Nanobody mutations against a Verrucomicrobiota copper binding protein

The target is a copper binding protein of the plastocyanin/azurin family from Verrucomicrobiota, possibly one domain of it: MIQMKLKTTLVALAASLSAVLANAAEVTVTADDTMRFDTATIEATAGEPLTIVFKNQGSLPKAAMGHNLVVLKPGSDLATFGNAAVTAAANEYIPTQPDLAAQVLGHSKLLGPKESDTFILTFDAPGEYPFLCSFPGHWALMKGAIVVK

The starting nanobody, numbered sequentially rather than by an antibody scheme, is the first reference: QVQLVESGGGSVQAGGSLRLSCAASGSFSLIYTLGWFRQAPGKEREGVAALIVKDGSTYYANSVKGRFTVSLDNAKNTVYLQMNSLKPEDTALYYCAARFFSISDEINPGFYSYWGQGTQVTVSA

This is the structural model for those sequences.
Amino acid sequence: MIQMKLKTTLVALAASLSAVLANAAEVTVTADDTMRFDTATIEATAGEPLTIVFKNQGSLPKAAMGHNLVVLKPGSDLATFGNAAVTAAANEYIPTQPDLAAQVLGHSKLLGPKESDTFILTFDAPGEYPFLCSFPGHWALMKGAIVVK
Amino acid sequence: QVQLVESGGGSVQAGGSLRLSCAASGSFSLIYTLGWFRQAPGKEREGVAALIVKDGSTYYANSVKGRFTVSLDNAKNTVYLQMNSLKPEDTALYYCAARFFSISDEINPGFYSYWGQGTQVTVSA
Repeated sequence: MIQMKLKTTLVALAASLSAVLANAAEVTVTADDTMRFDTATIEATAGEPLTIVFKNQGSLPKAAMGHNLVVLKPGSDLATFGNAAVTAAANEYIPTQPDLAAQVLGHSKLLGPKESDTFILTFDAPGEYPFLCSFPGHWALMKGAIVVK
Repeated sequence: QVQLVESGGGSVQAGGSLRLSCAASGSFSLIYTLGWFRQAPGKEREGVAALIVKDGSTYYANSVKGRFTVSLDNAKNTVYLQMNSLKPEDTALYYCAARFFSISDEINPGFYSYWGQGTQVTVSA
């Protein structure tokens, strides 16, 4: 009777020690000529760095079908941001107006065909962080959220 | 919200040195990259140097490499630009900037979200 309670306690302690901190988390996101990301949801942990590897698997020229991945603060309006981005061609479609630029938590470079880029950010709070492609017209189909726990 | 205040600008003879400071306040823990930028009259703003807060990695424009050093005092939330062997072509308004992420293009001014007001550096021949 007494020894069975000790075995149960040791198993519970071992289970709590397997709660490993998720350090150096990495996700690969792809885009293509169908104007799609391969996912609409990325998971992350507050306080821990997230590495995003973004790949354009398409073959169309950058000027016609360029892709980036832009991460915004929670509560950002994707339509407002995406529509403003069309005028920012000289900055890889990243708006420079102060109120819009302050919404950007991180982004990739604008990719042409078969190109890849990597960026790293850390989230300070749980929440849903929108992401989009800011190339003109793409945000309506190319969007999602990073769910931060 | 991040606020950046530059100081340390001034006039100096060619060959001289200056040290710029940028005090960061507000959400300093969110800053991933700190950068120094400059704009000479009639020119576009250009990258000078950058520092990754987490590991202290530094990046420099070719025109300043070996002459300028960027550093960070974490206890004071202050980034510095030590400018040695100054030349007349270093004359510009110098800005401190911050962003919340790291990307391979560390000194592109268009990829920074938060900016100071700038401090003037003038280098006489």

All structures and binding changes here are computed predictions, not laboratory measurements.

1. The first mutant combines Lys54Arg in CDR2 with Gly110Leu in CDR3. Lys54 grazes target Pro49, and the Gly110 backbone hydrogen-bonds to target Asn91. With these mutations, the binder is predicted to bind far less avidly. No reliable pose emerges. Leucine is bulkier and less flexible than glycine and may not fit this arrangement, though neither mutation is tested alone.

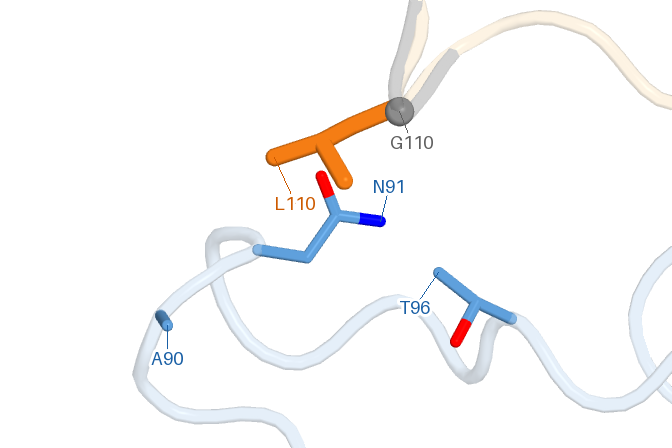
Gly110Leu overlaid on the reference pose near target Ala90, Asn91 and Thr96, with the old side chain gray, the new one orange and target residues blue. Only one of the repeated predictions is pictured each time, with dashes for its possible hydrogen bonds; only those that persist from model to model count as bonds in the text.

2. Ile107Leu and Gly110Leu both lie in CDR3. Binder Ile107 has no steady target contact, while Gly110 bonds to target Asn91. Predicted binding is far worse than that of the reference, and the placement is uncertain. Ile107Leu is a conservative exchange, so suspicion falls on the shared Gly110Leu.

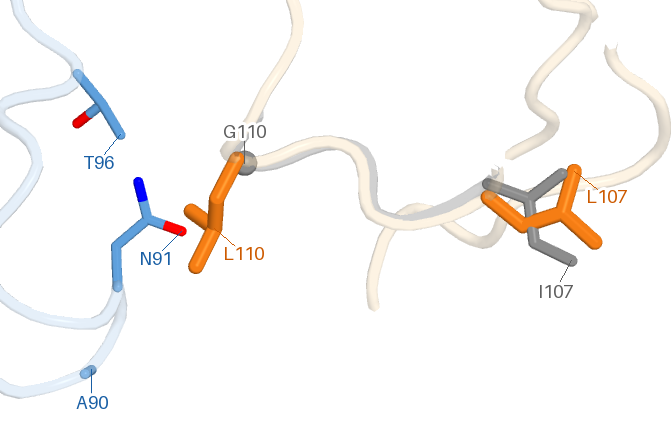
Ile107Leu and Gly110Leu overlaid on the reference pose near target Ala90, Asn91 and Thr96.

3. Gly110Leu is paired with Tyr114Asp, also in CDR3. The original residues hydrogen-bond to target Asn91 and Lys73, respectively. The prediction classes this mutant as strongly affinity-reducing. It has no dependable pose, and disturbing two hydrogen-bonding positions together may be too costly.

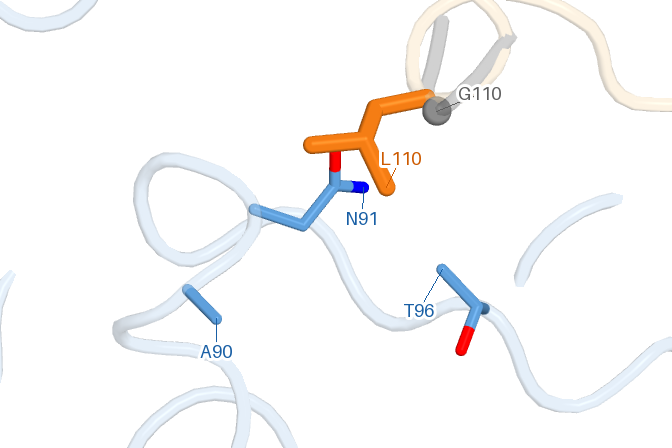
Gly110Leu overlaid on the reference pose beside target Ala90, Asn91 and Thr96.

4. Phe111His and Tyr114Ile replace two CDR3 aromatics. Phe111 lies against target Glu92 and His107, and Tyr114 bonds to target Lys73. The binder is expected to bind much less avidly, and the model cannot place it with confidence. Histidine offers a smaller, more polar packing face, and isoleucine cannot make the tyrosine's side-chain hydrogen bond. Either could matter.

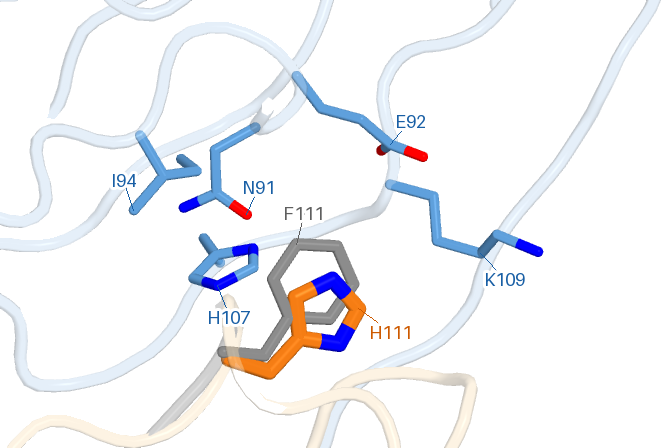
Phe111His overlaid on the reference pose near target Glu92, His107 and Lys109.

5. Tyr32Leu in CDR1 accompanies Gly110Leu. Tyr32 rests on target Ile120 and Leu121, and Gly110 bonds to target Asn91. Modelled binding falls far below that of the reference, again without a trustworthy pose. Leu110 has now fared poorly with different partners, which suggests that it does not suit the starting design.

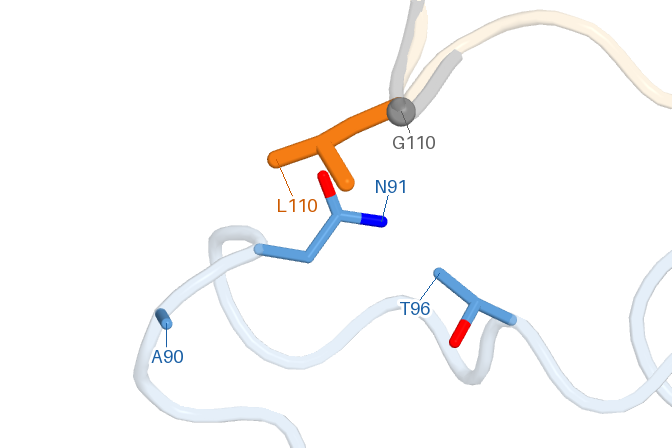
Gly110Leu overlaid on the reference pose, with target Ala90, Asn91 and Thr96.

6. Ser102Tyr and Ser104Trp put large rings into CDR3. Ser102 makes a backbone-to-backbone hydrogen bond with target Ile120, and Ser104 brushes target Lys109, Asp117 and Thr118. The pair is predicted to reduce affinity sharply. No convincing complex forms, perhaps because the rings crowd the close approach that backbone pairing needs.

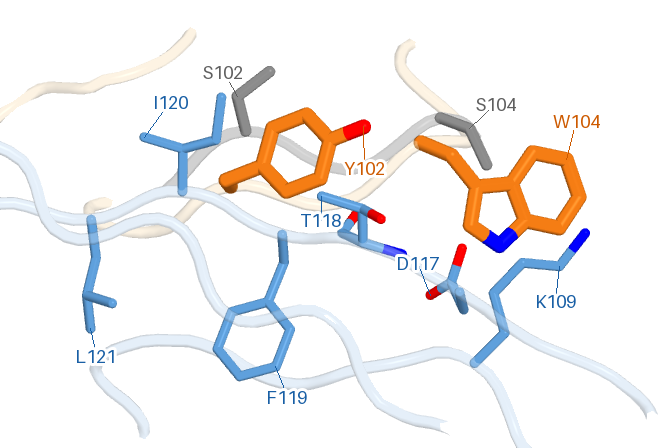
Ser102Tyr and Ser104Trp overlaid on the reference pose near target Lys109 and Asp117 through Leu121.

7. Tyr32Leu and Lys54Arg are now combined. Tyr32 packs against target Ile120 and Leu121, while Lys54 only skims target Pro49. The binder is predicted to bind more avidly, and this mutant becomes the reference. The pose shifts: Leu32 makes no steady contact, and Arg54 lightly touches target Pro49 and Ile120. Binder Ile31 takes over the packing on Ile120 and Leu121, Phe111 gains target Asn91, and Leu30 loses its packing on target Asp124. The benefit may come from this reseating. Both mutations appeared earlier with Gly110Leu, which further implicates that leucine in those losses.

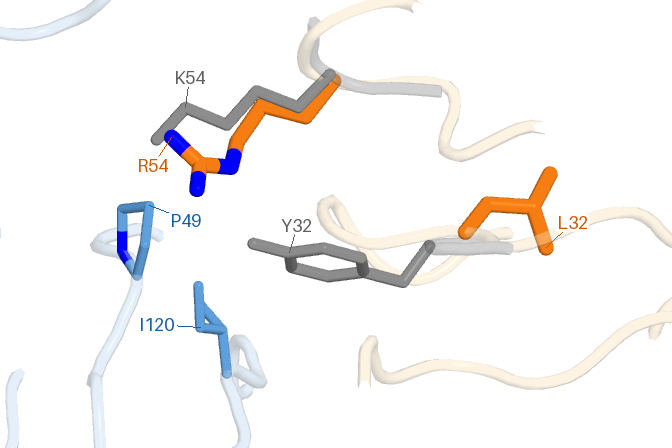
Tyr32Leu and Lys54Arg near target Pro49 and Ile120, with the previous binder overlaid on the new pose.

8. Ile103His and Gly110Leu alter CDR3. Ile103 packs against target His107, Ser108, Lys109 and Phe119, and Gly110 still bonds to target Asn91. Computed binding is better than that of the reference, so both mutations are kept. In another shifted pose, His103 touches and hydrogen-bonds to target Asp117. Leu110 covers target Asn91, Glu92, His107 and Lys109, and its backbone bonds to His107. Binder Phe101 gains target Phe119 and Phe111 gains target Lys109. Binder Ile31 loses its packing, and Asp105 escapes the like charge of target Glu92. His103, the preceding mutations or both may permit a pose with room for leucine.

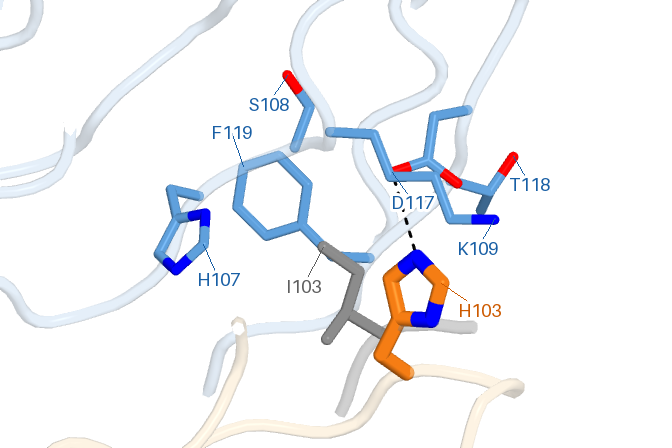
Ile103His beside target His107, Lys109, Asp117 and Phe119.

9. His103Asn and Glu106Ile change the CDR3 residue bonded to target Asp117 and one with no steady contact. This mutant is classed as affinity-reducing in the prediction. The pose differs, with Asn103 bonding to the backbone of target His107 instead, and Ile106 makes no lasting contact. The shorter asparagine may serve Asp117 less well than histidine, although Ile106 could also affect the loop.

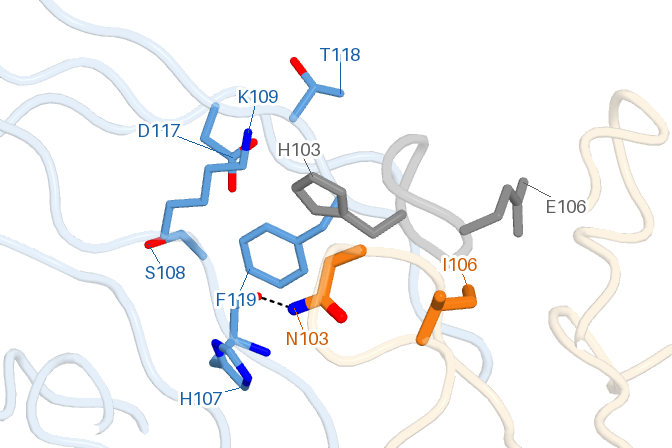
His103Asn and Glu106Ile, with target His107 through Lys109 and Asp117 through Phe119.

10. Leu30Gly in CDR1 is paired with Ser102Arg in CDR3. Leu30 grazes target Asp124, while Ser102 touches target Ile120 and pairs with its backbone. The binder is expected to bind about as before, and the reference stays. Gly30 has no steady contact, and Arg102 retains both interactions with Ile120. A backbone bond needs no particular side chain, which probably explains the tolerance for flexible arginine.

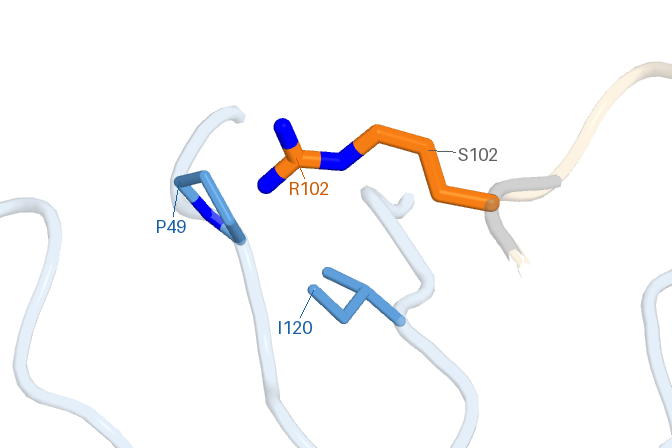
Ser102Arg near target Pro49 and Ile120.

11. Phe101His and Ser113Trp both fall in CDR3. Phe101 lies across target Leu105, Gly106, His107, Phe119 and Leu121, while Ser113 just reaches target Ala101 and Val104. Predicted binding is much worse than that of the reference, with no reliable pose. Histidine may be too polar for this largely hydrophobic patch, or tryptophan too large for its site.

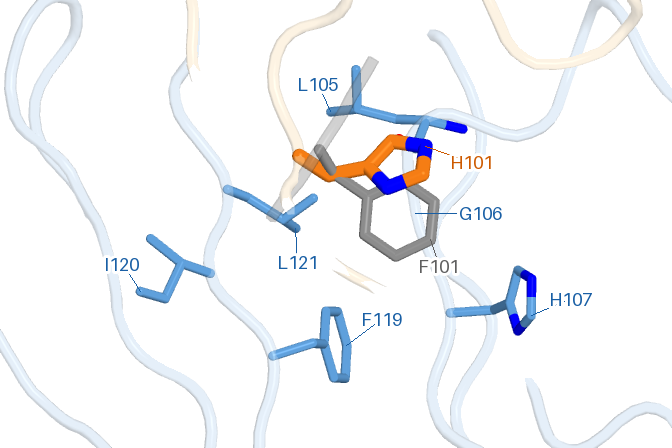
Phe101His beside target Leu105 through His107 and Phe119 through Leu121.

12. Leu110Asn comes with Ser113Ile. Leu110 packs against target Asn91, Glu92, His107 and Lys109, and Ser113 brushes target Ala101 and Val104. The computed classification is strongly affinity-reducing. Asn110 keeps the backbone bond to His107 but loses the packing, and the salt bridge from binder Asp105 to target Lys109 disappears. Ile113 now rests on Ala101 and Val104, and binder Phe111 gains target Ser108, apparently without compensating. Leucine's nonpolar bulk seems to matter beyond the backbone bond.

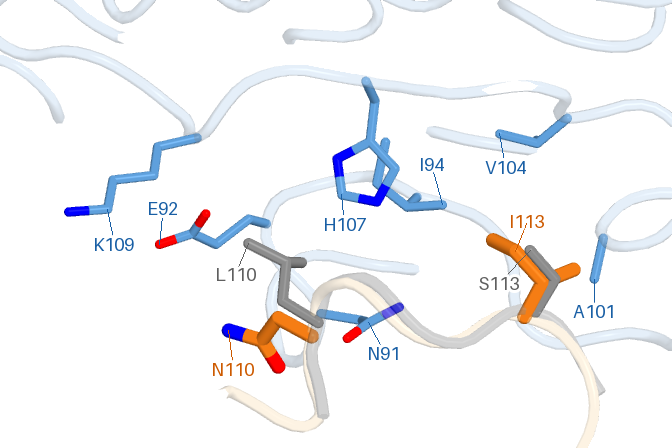
Leu110Asn and Ser113Ile with target Asn91, Glu92, Ala101, Val104, His107 and Lys109.

13. Ile52Thr in CDR2 joins Tyr114Asp. Ile52 has no steady contact, and Tyr114 by now only grazes target Ala102. The binder is predicted to bind more avidly, making this the new reference. Neither new residue touches the target steadily, so the contacts do not explain the gain. Unlike in mutant 3, Tyr114 has no bond to target Lys73 to lose.

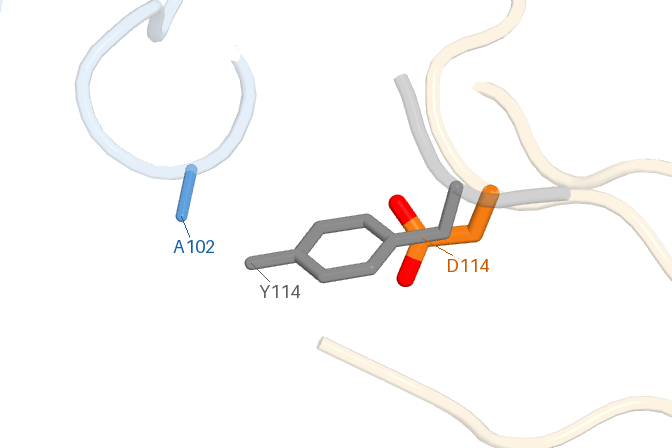
Tyr114Asp near target Ala102.

14. His103Ile restores the original residue, and Leu110Ala shortens a side chain. His103 bonds to target Asp117, while Leu110 covers target Asn91, Glu92, Ile94, His107 and Lys109. Modelled binding is far worse than that of the reference, and the pose is unresolved. Isoleucine cannot make the bond to Asp117 and alanine offers little packing, so two anchors probably weaken together.

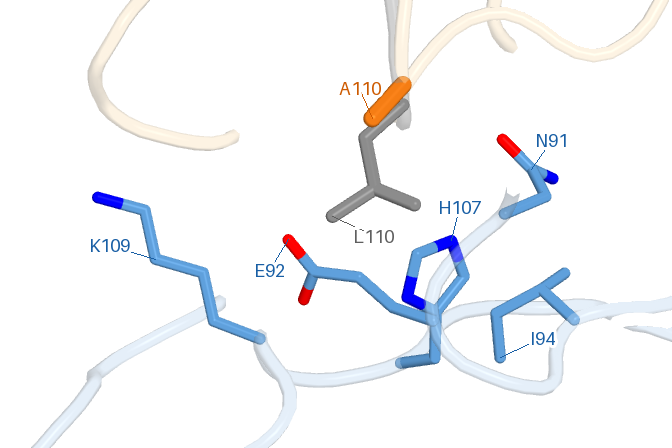
Leu110Ala overlaid on the reference pose near target Asn91, Glu92, Ile94, His107 and Lys109.

15. Phe101Leu and Asp105Leu replace a CDR3 ring resting on target Gly106, His107 and Phe119 and the salt-bridge partner of target Lys109. The mutant is predicted to be strongly affinity-reducing and has no dependable placement. Leucine supplies neither a flat aromatic face nor a negative charge, and either loss may be responsible.

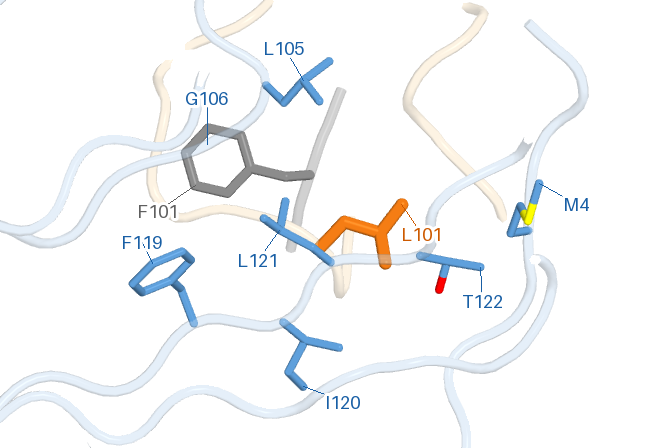
Phe101Leu near target Leu105, Gly106, Phe119 and Leu121.

16. Phe101Met and Phe111Ala remove two CDR3 rings. Phe101 contacts target Gly106, His107 and Phe119, and Phe111 contacts target His107 and Lys109. The binder is expected to bind far less avidly, and no credible pose is found. Stripping both rings from around target His107 probably removes central packing.

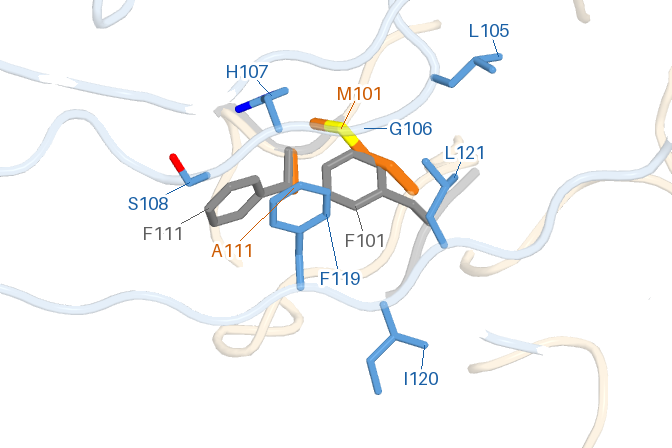
Phe101Met and Phe111Ala overlaid on the reference pose near target Gly106, His107 and Phe119.

The best design is mutant 13, which carries Tyr32Leu, Ile52Thr, Lys54Arg, Ile103His, Gly110Leu and Tyr114Asp. It has a confidently modelled interface and far better predicted binding than the start.

Its sequence is: QVQLVESGGGSVQAGGSLRLSCAASGSFSLILTLGWFRQAPGKEREGVAALTVRDGSTYYANSVKGRFTVSLDNAKNTVYLQMNSLKPEDTALYYCAARFFSHSDEINPLFYSDWGQGTQVTVSA

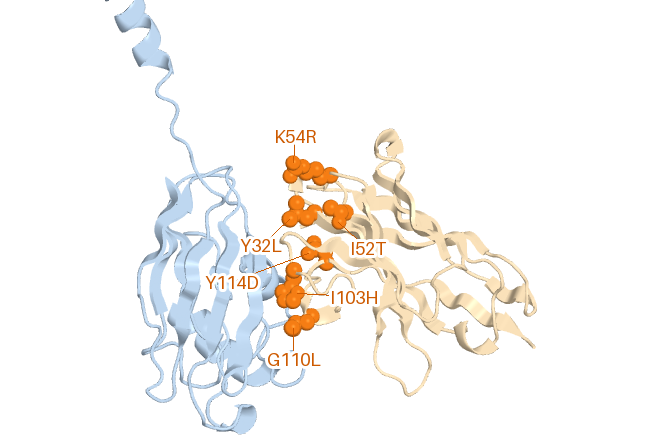
The final complex, with the target pale blue, the binder pale orange and the side chains that differ from the start as orange spheres.

The predictions favor a binder whose CDR3 covers the target strands around His107 and Asp117 to Ile120, along with the neighboring loops. Framework Gln1 adds a contact with target Ala102. Phenylalanines at binder 101 and 111 pack around target His107, reaching Phe119 and Lys109, respectively. Binder His103 supplies a hydrogen bond to target Asp117, and Asp105 a negative charge for Lys109. Leu110 provides nonpolar bulk against target Asn91, Glu92, Ile94, His107 and Lys109, but is favored only in designs that also carry His103, Leu32 and Arg54. Binder position 102 pairs with target Ile120 through its backbone and accepts serine or arginine.

The predictions argue against replacing either phenylalanine, putting large rings at both 102 and 104, giving up the His103 bond or the Asp105 charge, and making Leu110 smaller or polar once it is seated. Every mutation was tested in a pair, so these preferences are inferences that need rechecking whenever the pose moves.